# A Nanobody on the First Helix of a Response Regulator

Target, a response regulatory domain-containing protein from Acidobacteriota: MESVRVLLVDDEAALLDLLKKYLERLGYEVDACAAPEDAVACFDADPKRYAVVLTDLTLPGMNGEQLLEHMMGRNPALRAIITSGYPYVPRSKNIVFLQKPFLPKMLAEAIGKVVKKPGA

Starting nanobody: QVQLQESGGGLVQAGDSLRLSCAASGRTFNIVIVGWFRQAPGKEREFVAGIDWDDGSTHYADFVKGRFTISRDNVKNTVYLQMNSLKPEDTAVYYCAALWFGTDPDHPGPHLYWGQGTQVTVSS

Computed backbone of the complex, before any changes:
Amino acid sequence: MESVRVLLVDDEAALLDLLKKYLERLGYEVDACAAPEDAVACFDADPKRYAVVLTDLTLPGMNGEQLLEHMMGRNPALRAIITSGYPYVPRSKNIVFLQKPFLPKMLAEAIGKVVKKPGA
Amino acid sequence: QVQLQESGGGLVQAGDSLRLSCAASGRTFNIVIVGWFRQAPGKEREFVAGIDWDDGSTHYADFVKGRFTISRDNVKNTVYLQMNSLKPEDTAVYYCAALWFGTDPDHPGPHLYWGQGTQVTVSS
């Protein structure tokens, strides 16, 4: 059975702890990073490991878009979701924007659509 | 949109038990998970245990090692942390937190609502 692995990036560690539990309940494997440098290290160890990267646009010392530019340079097929409380227009077809606030099902649907597209 | 109130903390001796409560009020329908975290002086806040609001599935940090049990009373919207075989290293402020997905302009979610914390002190 094919496991879907998600990389979560957000600067609030306790939020990541609980959000990881939620996504795991939905059937995903999840790695969570509170610092963008840890996310880069985790991604660079195996750039094909993640089906999707879910990142907040605003991170300490780094823009989530800059983070994704690095990752997509390493894996051009990478799919990503950017979340923000402010409007944002993705520069790549591989990036889906999810504006806060959103419901749990909206997050689940966004991940599901992103993962299914690569297999087609 | 959600208020959390912890209770049940106190001063106990090593080996004792203590039961913490976290009462949730407000728009509790949007809660996804309630978790307990703790913060000892000079340390970062760390996850202790969590319970899914829908199906009641439980999650525990490795250091718990079966000593703590999380549970929920759906009628009272209250989550409990039963702490057995307490050790001095369990001394901390214990916080409950609710992972909440809802429409709140002040907290564009997902968001955590936090209680005020309850002190647990375990003396040797």

Residues are numbered sequentially along each chain, not by an antibody scheme. Every structure and outcome here is computed; nothing has been confirmed at the bench.

The site centers on the target's first helix, where Ala14, Leu15, Leu18, Leu19 and Tyr22 form a largely nonpolar face with Lys21 and Arg25 toward one end. Beside it lie Lys100, Phe102 and Leu103, then Pro104 and Leu107. In the starting design, CDR1 covers Leu18 and Tyr22, the CDR2 aspartates face Arg25, and CDR3 spans the helix and the neighboring loop. Framework residues Phe37, Phe47 and Trp114 add nonpolar contacts along the helix.

## CDR1 and CDR2 along the helix

The first design changes glycine 35 to asparagine, in CDR1, and proline 110 to serine, in CDR3. Its predicted affinity decreases sharply, so the starting design remains the current lead. Gly35 makes only a slight contact with Leu18, while Pro110 rests on Phe102. The model no longer places the variant with confidence, so its new contacts cannot be read. Serine is smaller and more polar than proline, which probably suits Phe102 less well.

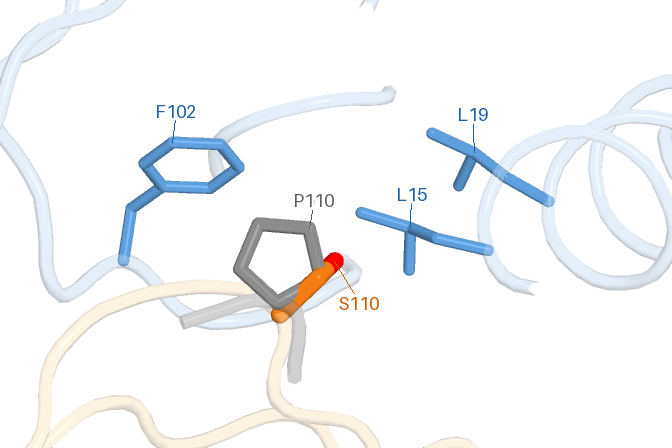
Proline 110 to serine near the target's Leu15, Leu19 and Phe102, with the variant laid onto the earlier pose; the old side chain is gray, the new one orange and the target's residues blue. Dashes in these pictures mark polar contacts in a single prediction; the text goes by what most predictions agree on, which may be fewer bonds.

Isoleucine 33 to methionine, in CDR1, is paired with proline 105 to glutamate, in CDR3. This design is much less likely to bind, by the model, and is set aside. Ile33 touches Leu18, Lys21 and Tyr22; Met33 keeps the first two but loses Tyr22. Residue 105 has no steady target contact either way. Both side chains at 33 are nonpolar, so polarity is not the issue, and one lost contact hardly explains so large a fall.

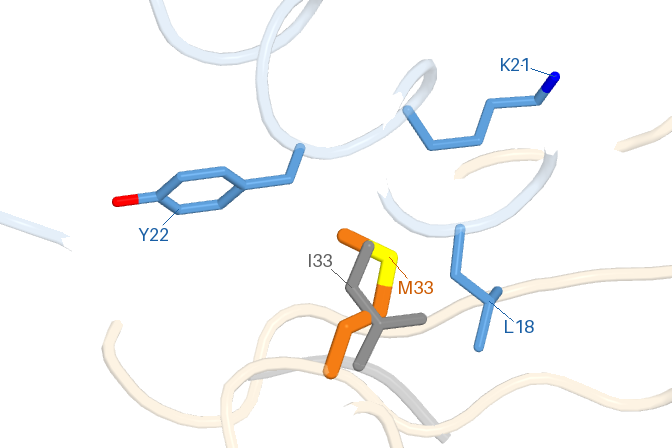
Isoleucine 33 to methionine beside the target's Leu18, Lys21 and Tyr22.

Four substitutions come next: isoleucine 33 to proline, glycine 35 to alanine, aspartate 54 to glutamate and leucine 112 to arginine. Together they are predicted to diminish binding greatly, and the lead stands. The binder's position becomes uncertain. In the lead, Asp54 forms a salt bridge with Arg25, and Leu112 lies against Ala14 and Leu15. Glutamate would keep the negative charge; arginine 112 would bring a positive charge to a nonpolar patch, a likely part of the problem.

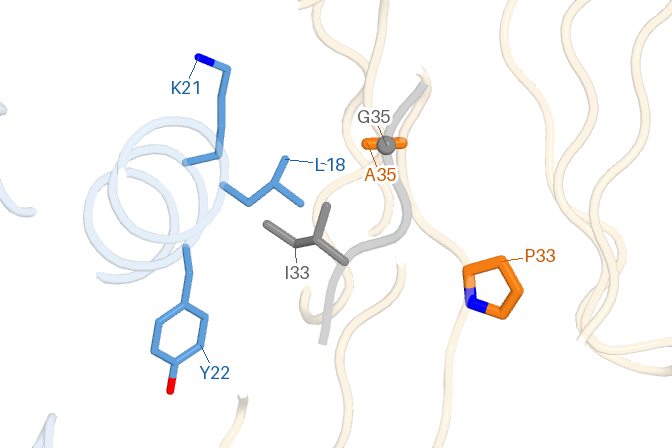
Isoleucine 33 to proline and glycine 35 to alanine near the target's Leu18, Lys21 and Tyr22, with the variant laid onto the earlier pose.

The next design combines asparagine 30 to tyrosine, aspartate 52 to phenylalanine, proline 105 to aspartate and proline 108 to glycine. Predicted affinity increases, and all four substitutions pass into the new lead. Asp52 had a salt bridge with Arg25; Phe52 gives that up but lies across Lys21, Tyr22 and Arg25. An aromatic ring probably suits Tyr22 and its neighbors, while Asp54 and Asp55 still answer Arg25's charge. Tyr30 touches Leu103 only lightly, as Asn30 did, and residue 105 remains without steady contact. Gly108 trades Lys100 for a slight touch on Pro101, which Thr103 now also meets. Ile33 loses Lys21. The gain belongs to the group, not to any one member.

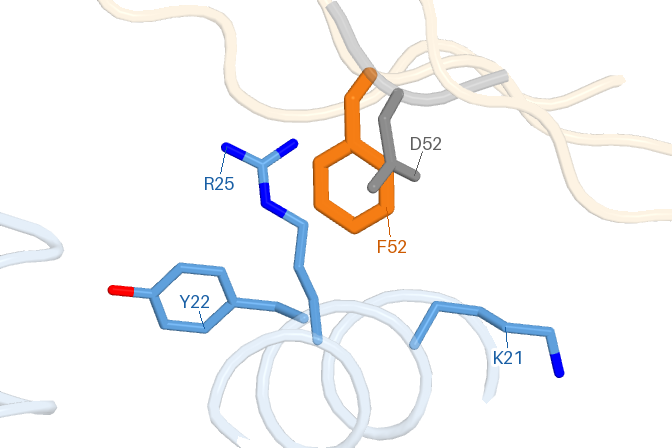
Aspartate 52 to phenylalanine beside the target's Lys21, Tyr22 and Arg25.

## CDR3 and the neighboring loop

Now CDR3 changes in four places: leucine 99 to threonine, phenylalanine 101 to tyrosine, threonine 103 to histidine and proline 110 to methionine. The model expects far weaker binding, and the lead is unchanged. There, Leu99 covers Leu18 and Leu19, Phe101 reaches from Leu19 to Pro104, Thr103 meets Pro101, and Pro110 touches Lys100 and Phe102. None of the replacements can be placed reliably. Threonine 99 and tyrosine 101 both add polarity to nonpolar surroundings, a plausible cost, though the effects cannot be separated.

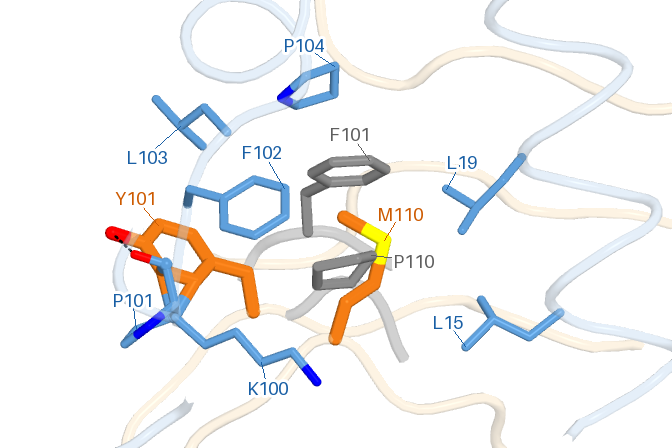
Phenylalanine 101 to tyrosine and proline 110 to methionine near the target's Leu15, Leu19 and the stretch from Lys100 to Pro104.

Tyrosine 30 to leucine, isoleucine 33 to threonine, phenylalanine 52 to serine and glycine 108 to histidine form the following design. By the model it is much less likely to bind, and it is not carried forward. The pose is again unreliable. What stands to be lost is the cover Ile33 gives Leu18 and Tyr22, and that of Phe52 over Lys21, Tyr22 and Arg25. Threonine and serine are smaller and more polar, so they probably cover these residues less well.

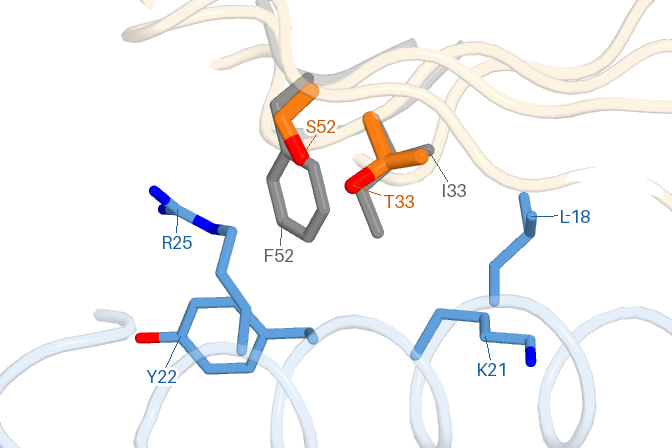
Phenylalanine 52 to serine and isoleucine 33 to threonine beside the target's Leu18, Lys21, Tyr22 and Arg25.

Another four-part design has phenylalanine 52 to arginine, serine 57 to glycine, proline 110 to aspartate and leucine 112 to threonine. Predicted affinity drops steeply, leaving the lead as it was. No dependable contacts replace the old ones. Arginine 52 would put a positive charge near Lys21 and Arg25, where repulsion is likely. Ser57, by contrast, only brushes Arg25 in the lead.

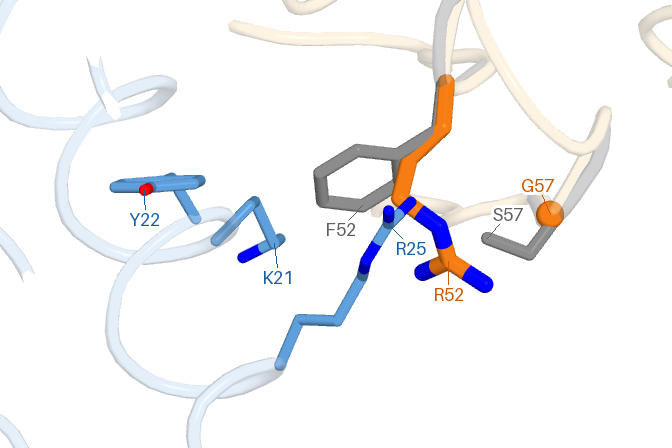
Phenylalanine 52 to arginine and serine 57 to glycine near the target's Lys21, Tyr22 and Arg25, with the variant laid onto the earlier pose.

Glycine 35 to arginine and proline 110 to valine are then tested as a pair. They are predicted to diminish binding severely, and neither is kept. The model loses confidence in where the binder sits. Gly35 lies close to nonpolar Leu18, so a large, charged arginine is probably unwelcome. Valine is nonpolar, as proline is, and the contacts do not show what it contributes.

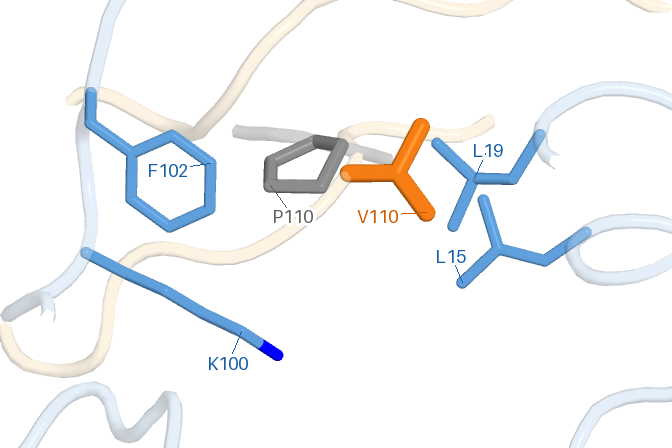
Proline 110 to valine near the target's Leu15, Leu19, Lys100 and Phe102, with the variant laid onto the earlier pose.

Aspartate 55 to asparagine joins phenylalanine 101 to valine. Here too the model predicts a large loss of binding, and the lead holds. Asn55 only grazes Arg25, where Asp55 had a salt bridge; a neutral side chain cannot balance that positive charge, which likely matters. Val101 keeps Phe102, Leu103 and Pro104 but loses Leu19. Elsewhere, Ile33 leaves Tyr22 and Phe37 leaves Asp17. The two substitutions share the blame.

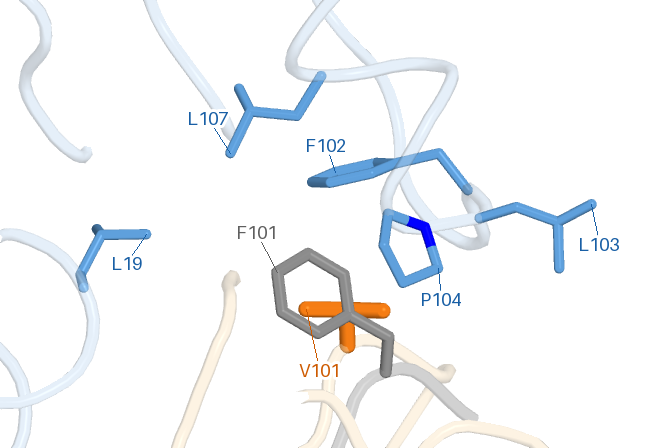
Phenylalanine 101 to valine near the target's Leu19, Phe102, Leu103, Pro104 and Leu107.

Back in CDR1, valine 32 becomes aspartate, isoleucine 33 methionine and glycine 35 isoleucine, with serine 57 to isoleucine in CDR2. The design is far less likely to bind, by the model, and is dropped. Its pose is not trustworthy. In the lead, Val32 and Ile33 both rest on Tyr22. A charged aspartate at 32 probably fits that contact poorly, but three other changes accompany it.

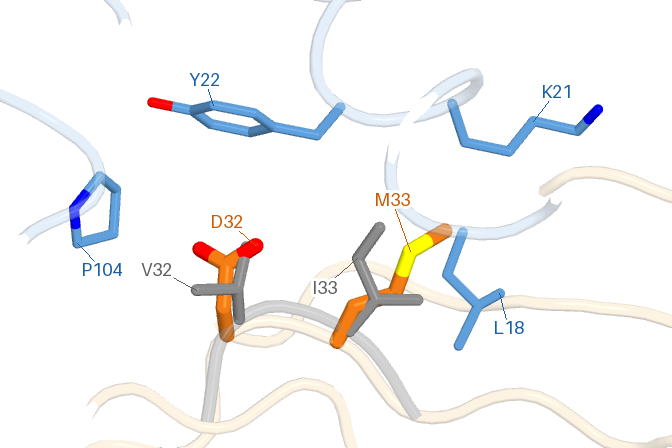
Isoleucine 33 to methionine and valine 32 to aspartate near the target's Leu18, Lys21, Tyr22 and Pro104, with the variant laid onto the earlier pose.

## The far end of CDR3

Valine 32 to alanine, threonine 103 to aspartate, histidine 107 to lysine and proline 110 to phenylalanine make up the next design. The combination is predicted to boost binding, and it becomes the current lead. Phe110 leaves Lys100 and Phe102 for Leu15, Leu19, Leu54, Thr83 and Leu107, a mostly nonpolar setting that probably suits a large aromatic side chain. Lys107, whose predecessor had no steady contact, touches Tyr86 and hydrogen-bonds through its backbone to Ser84 and Gly85. Ala32 keeps Tyr22 and adds Pro104; Asp103 stays on Pro101. Tyr30 now reaches Pro101 and Phe102, and Phe101 gains a backbone hydrogen bond with Phe102. Some helix contacts of Phe37, Leu99 and Phe101 are lost. No single substitution can claim the gain.

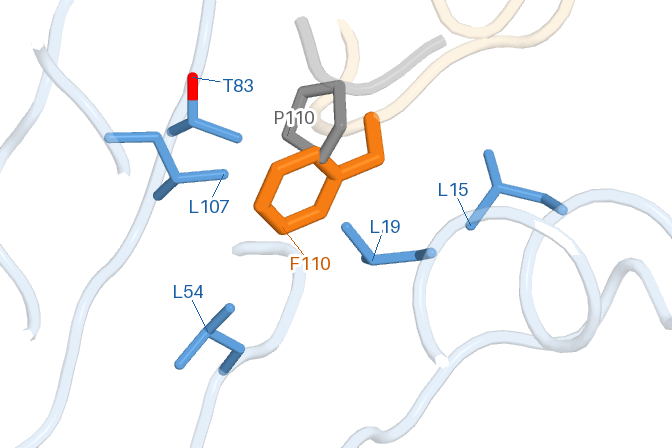
Proline 110 to phenylalanine near the target's Leu15, Leu19, Leu54, Thr83 and Leu107, with the old binder laid onto the new pose.

Lysine 107 to tyrosine and phenylalanine 110 to proline follow. Predicted affinity decreases greatly, so both stay out of the lead. Pro110 returns to Phe102 and abandons the residues Phe110 had reached; its smaller side chain probably cannot fill the same space. Tyr107 loses the hydrogen bonds to Ser84 and Gly85, with only faint contact to Lys100 and Pro101. Tyr30 and Ala32 also lose loop contacts, outweighing regained ones at Phe37, Leu99 and Phe101, it seems.

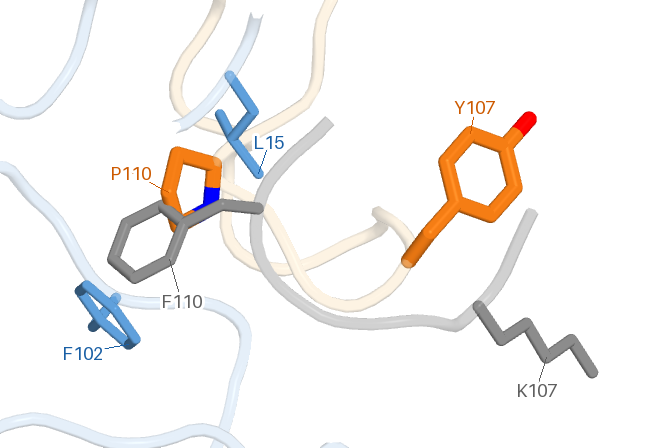
Phenylalanine 110 to proline and lysine 107 to tyrosine near the target's Leu15 and Phe102, with the old binder laid onto the new pose.

The design after that carries tyrosine 30 to serine, phenylalanine 52 to aspartate, aspartate 103 to threonine and phenylalanine 110 to proline. The model again forecasts much poorer binding, and the lead persists. The interface cannot be resolved with confidence. Three aromatic side chains disappear at once, from the loop, the Tyr22 region and the Leu15–Leu54 area. That loss of nonpolar cover is a reasonable explanation, although its parts cannot be weighed.

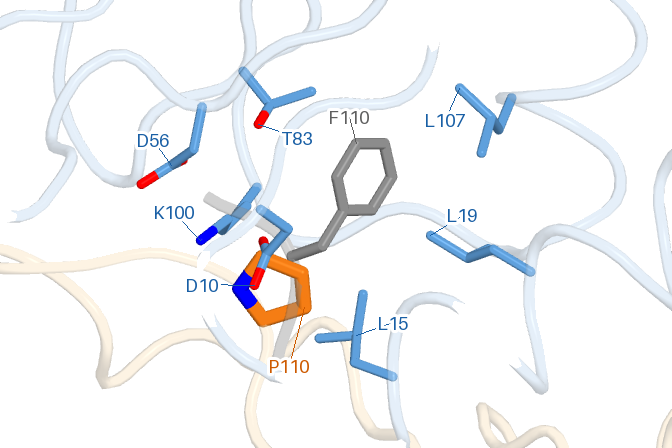
Phenylalanine 110 to proline among the target's Asp10, Leu15, Leu19, Asp56, Thr83, Lys100 and Leu107.

Aspartate 55 to glutamate, glycine 109 to asparagine, phenylalanine 110 to histidine and leucine 112 to tryptophan are combined next. Binding is predicted to suffer badly, and none of the four is adopted. The modelled placement is uncertain. In the lead, Gly109 hydrogen-bonds through its backbone to Asp56 and Lys100, and Leu112 lies against Glu12, Ala14, Leu15 and Leu18. Histidine is more polar than phenylalanine, a probable drawback among the leucines around 110. Glutamate keeps the charge at 55, so charge loss is not the reason there.

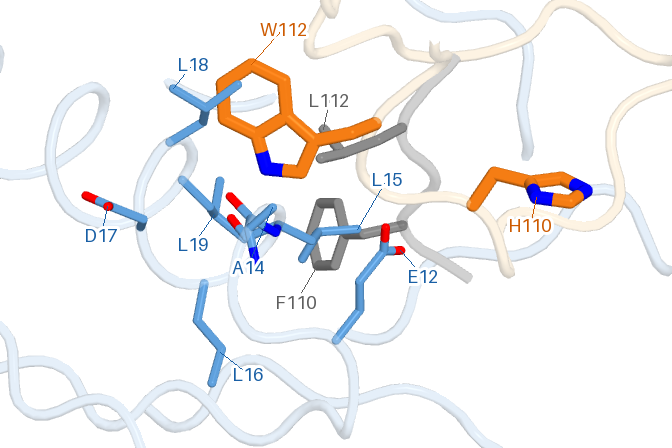
Phenylalanine 110 to histidine and leucine 112 to tryptophan near the target's helix residues from Glu12 to Leu19, with the variant laid onto the earlier pose.

## The polar edge at Lys100

Glycine 108 to serine and histidine 111 to serine form a two-part design. It is more likely to bind, by the model, and replaces the lead. Ser111 hydrogen-bonds to Lys100, which His111 had only skimmed; a small polar side chain plausibly suits this polar neighbor. Ser108 keeps the backbone hydrogen bond to Lys100 that Gly108 already made. Leu99 gains Leu15 and Leu18. In exchange, Lys107 loses its bond to Ser84, Gly109 its bond to Lys100, and Phe110 its contact with Leu107. The two serines are not tested apart.

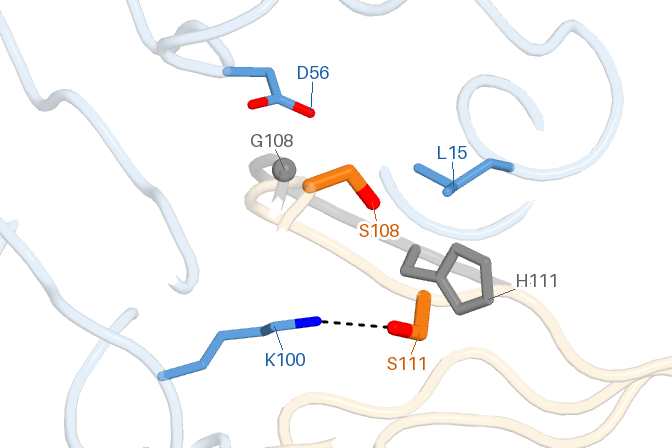
Glycine 108 to serine and histidine 111 to serine near the target's Leu15, Asp56 and Lys100.

Tyrosine 30 to threonine, aspartate 103 to glycine, glycine 109 to tyrosine and leucine 112 to methionine come together. Predicted affinity falls heavily, and the lead is retained. Thr30 barely reaches Pro104, whereas Tyr30 covered Pro101, Phe102 and Leu103; the smaller side chain probably leaves the loop exposed. Gly103 retains only a weak touch on Pro101, and Asp104 loses its salt bridge with Lys100. The backbone bond at 109 shifts from Asp56 to Lys100, and Lys107 lets go of Gly85. Met112 keeps its predecessor's contacts and adds Leu18, so contacts at 112 do not explain the decline.

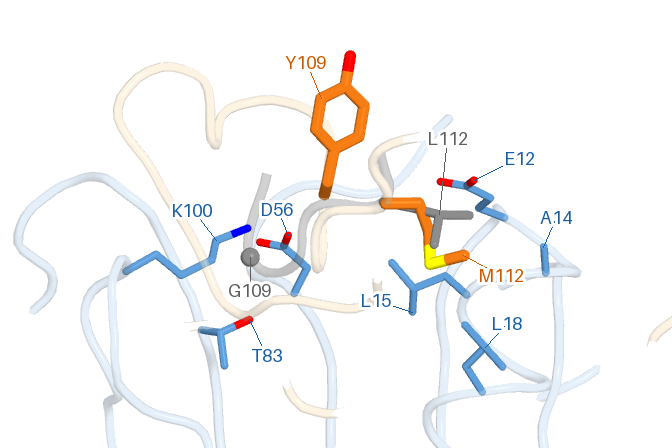
Leucine 112 to methionine and glycine 109 to tyrosine near the target's Glu12, Ala14, Leu15, Leu18, Asp56, Thr83 and Lys100.

A further design has isoleucine 33 to tyrosine, phenylalanine 52 to serine, phenylalanine 101 to leucine and serine 108 to alanine. It is predicted to weaken binding markedly, and the lead keeps its place. Tyr33 actually gains Lys21 and Tyr22, and Leu101 preserves the contacts of Phe101. Ser52, however, merely brushes Tyr22, and Ala108 loses the backbone hydrogen bond to Lys100. The small, polar serine probably cannot replace the broad cover of Phe52. New contacts from Ser57, Phe110 and Leu112 do not offset the decline.

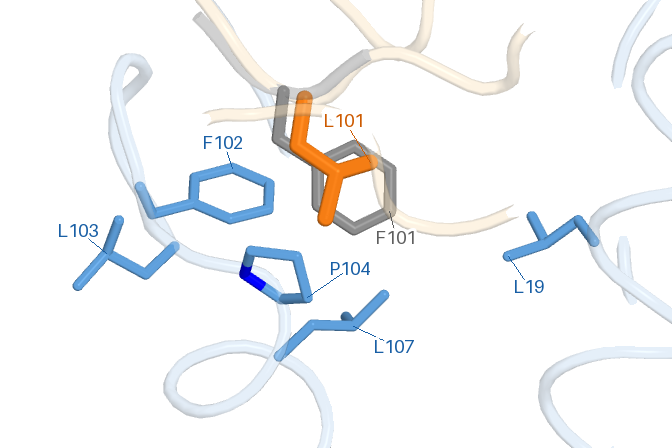
Phenylalanine 101 to leucine near the target's Leu19, Phe102, Leu103, Pro104 and Leu107.

## The assembled interface

The best design overall is the lead established by the serines at 108 and 111. It is predicted to bind far better than the starting nanobody, and its interface is modelled with confidence.

Final nanobody: QVQLQESGGGLVQAGDSLRLSCAASGRTFYIAIVGWFRQAPGKEREFVAGIFWDDGSTHYADFVKGRFTISRDNVKNTVYLQMNSLKPEDTAVYYCAALWFGDDDDKSGFSLYWGQGTQVTVSS

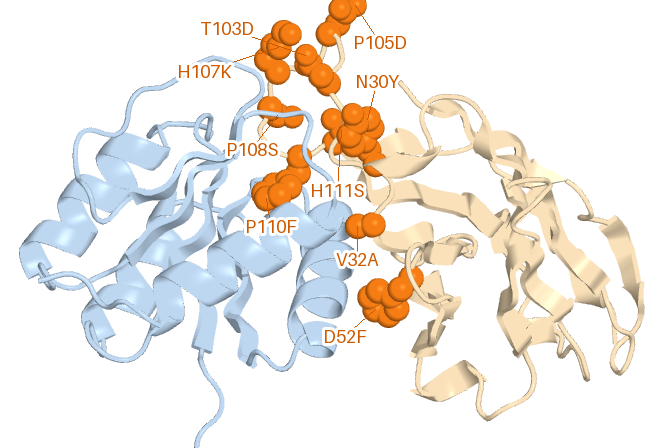
The whole final complex, with the target in pale blue, the binder in pale orange and the side chains that differ from the start as orange spheres.

## What this target wants from a binder

The predictions favor nonpolar cover along the first helix. Leu99, Phe101 and Leu112 supply it from CDR3, and Ile33 from CDR1. Every replacement tried at these positions sits in a design that fares much worse, including nonpolar ones, so greasiness alone may not be enough. Those changes always had company, however, and some kept or gained contacts. Gly35 is also best left alone on this evidence, though its own contact is slight.

Position 52 favors phenylalanine over Lys21, Tyr22 and Arg25; serine, arginine and a return to aspartate all accompany large predicted losses. Aspartates at 54 and 55 suit Arg25, and even glutamate, tried once at each in mixed designs, brings no benefit.

Near the loop, tyrosine at 30 and aspartate at 103 appear in the best design, and small replacements coincide with weaker predictions. Position 110 favors phenylalanine between the helix and Leu54; proline and histidine fare poorly in its place, always alongside other changes. Around Lys100, small serines at 108 and 111 look favorable, while lysine at 107 offers backbone bonding near Gly85.

What to avoid, then, is positive charge beside Lys21 and Arg25, polar or charged side chains against the leucines, and loss of the aromatic cover at 30, 52 and 110. Since most substitutions were tested in groups, these are leanings of the model rather than settled rules for each residue.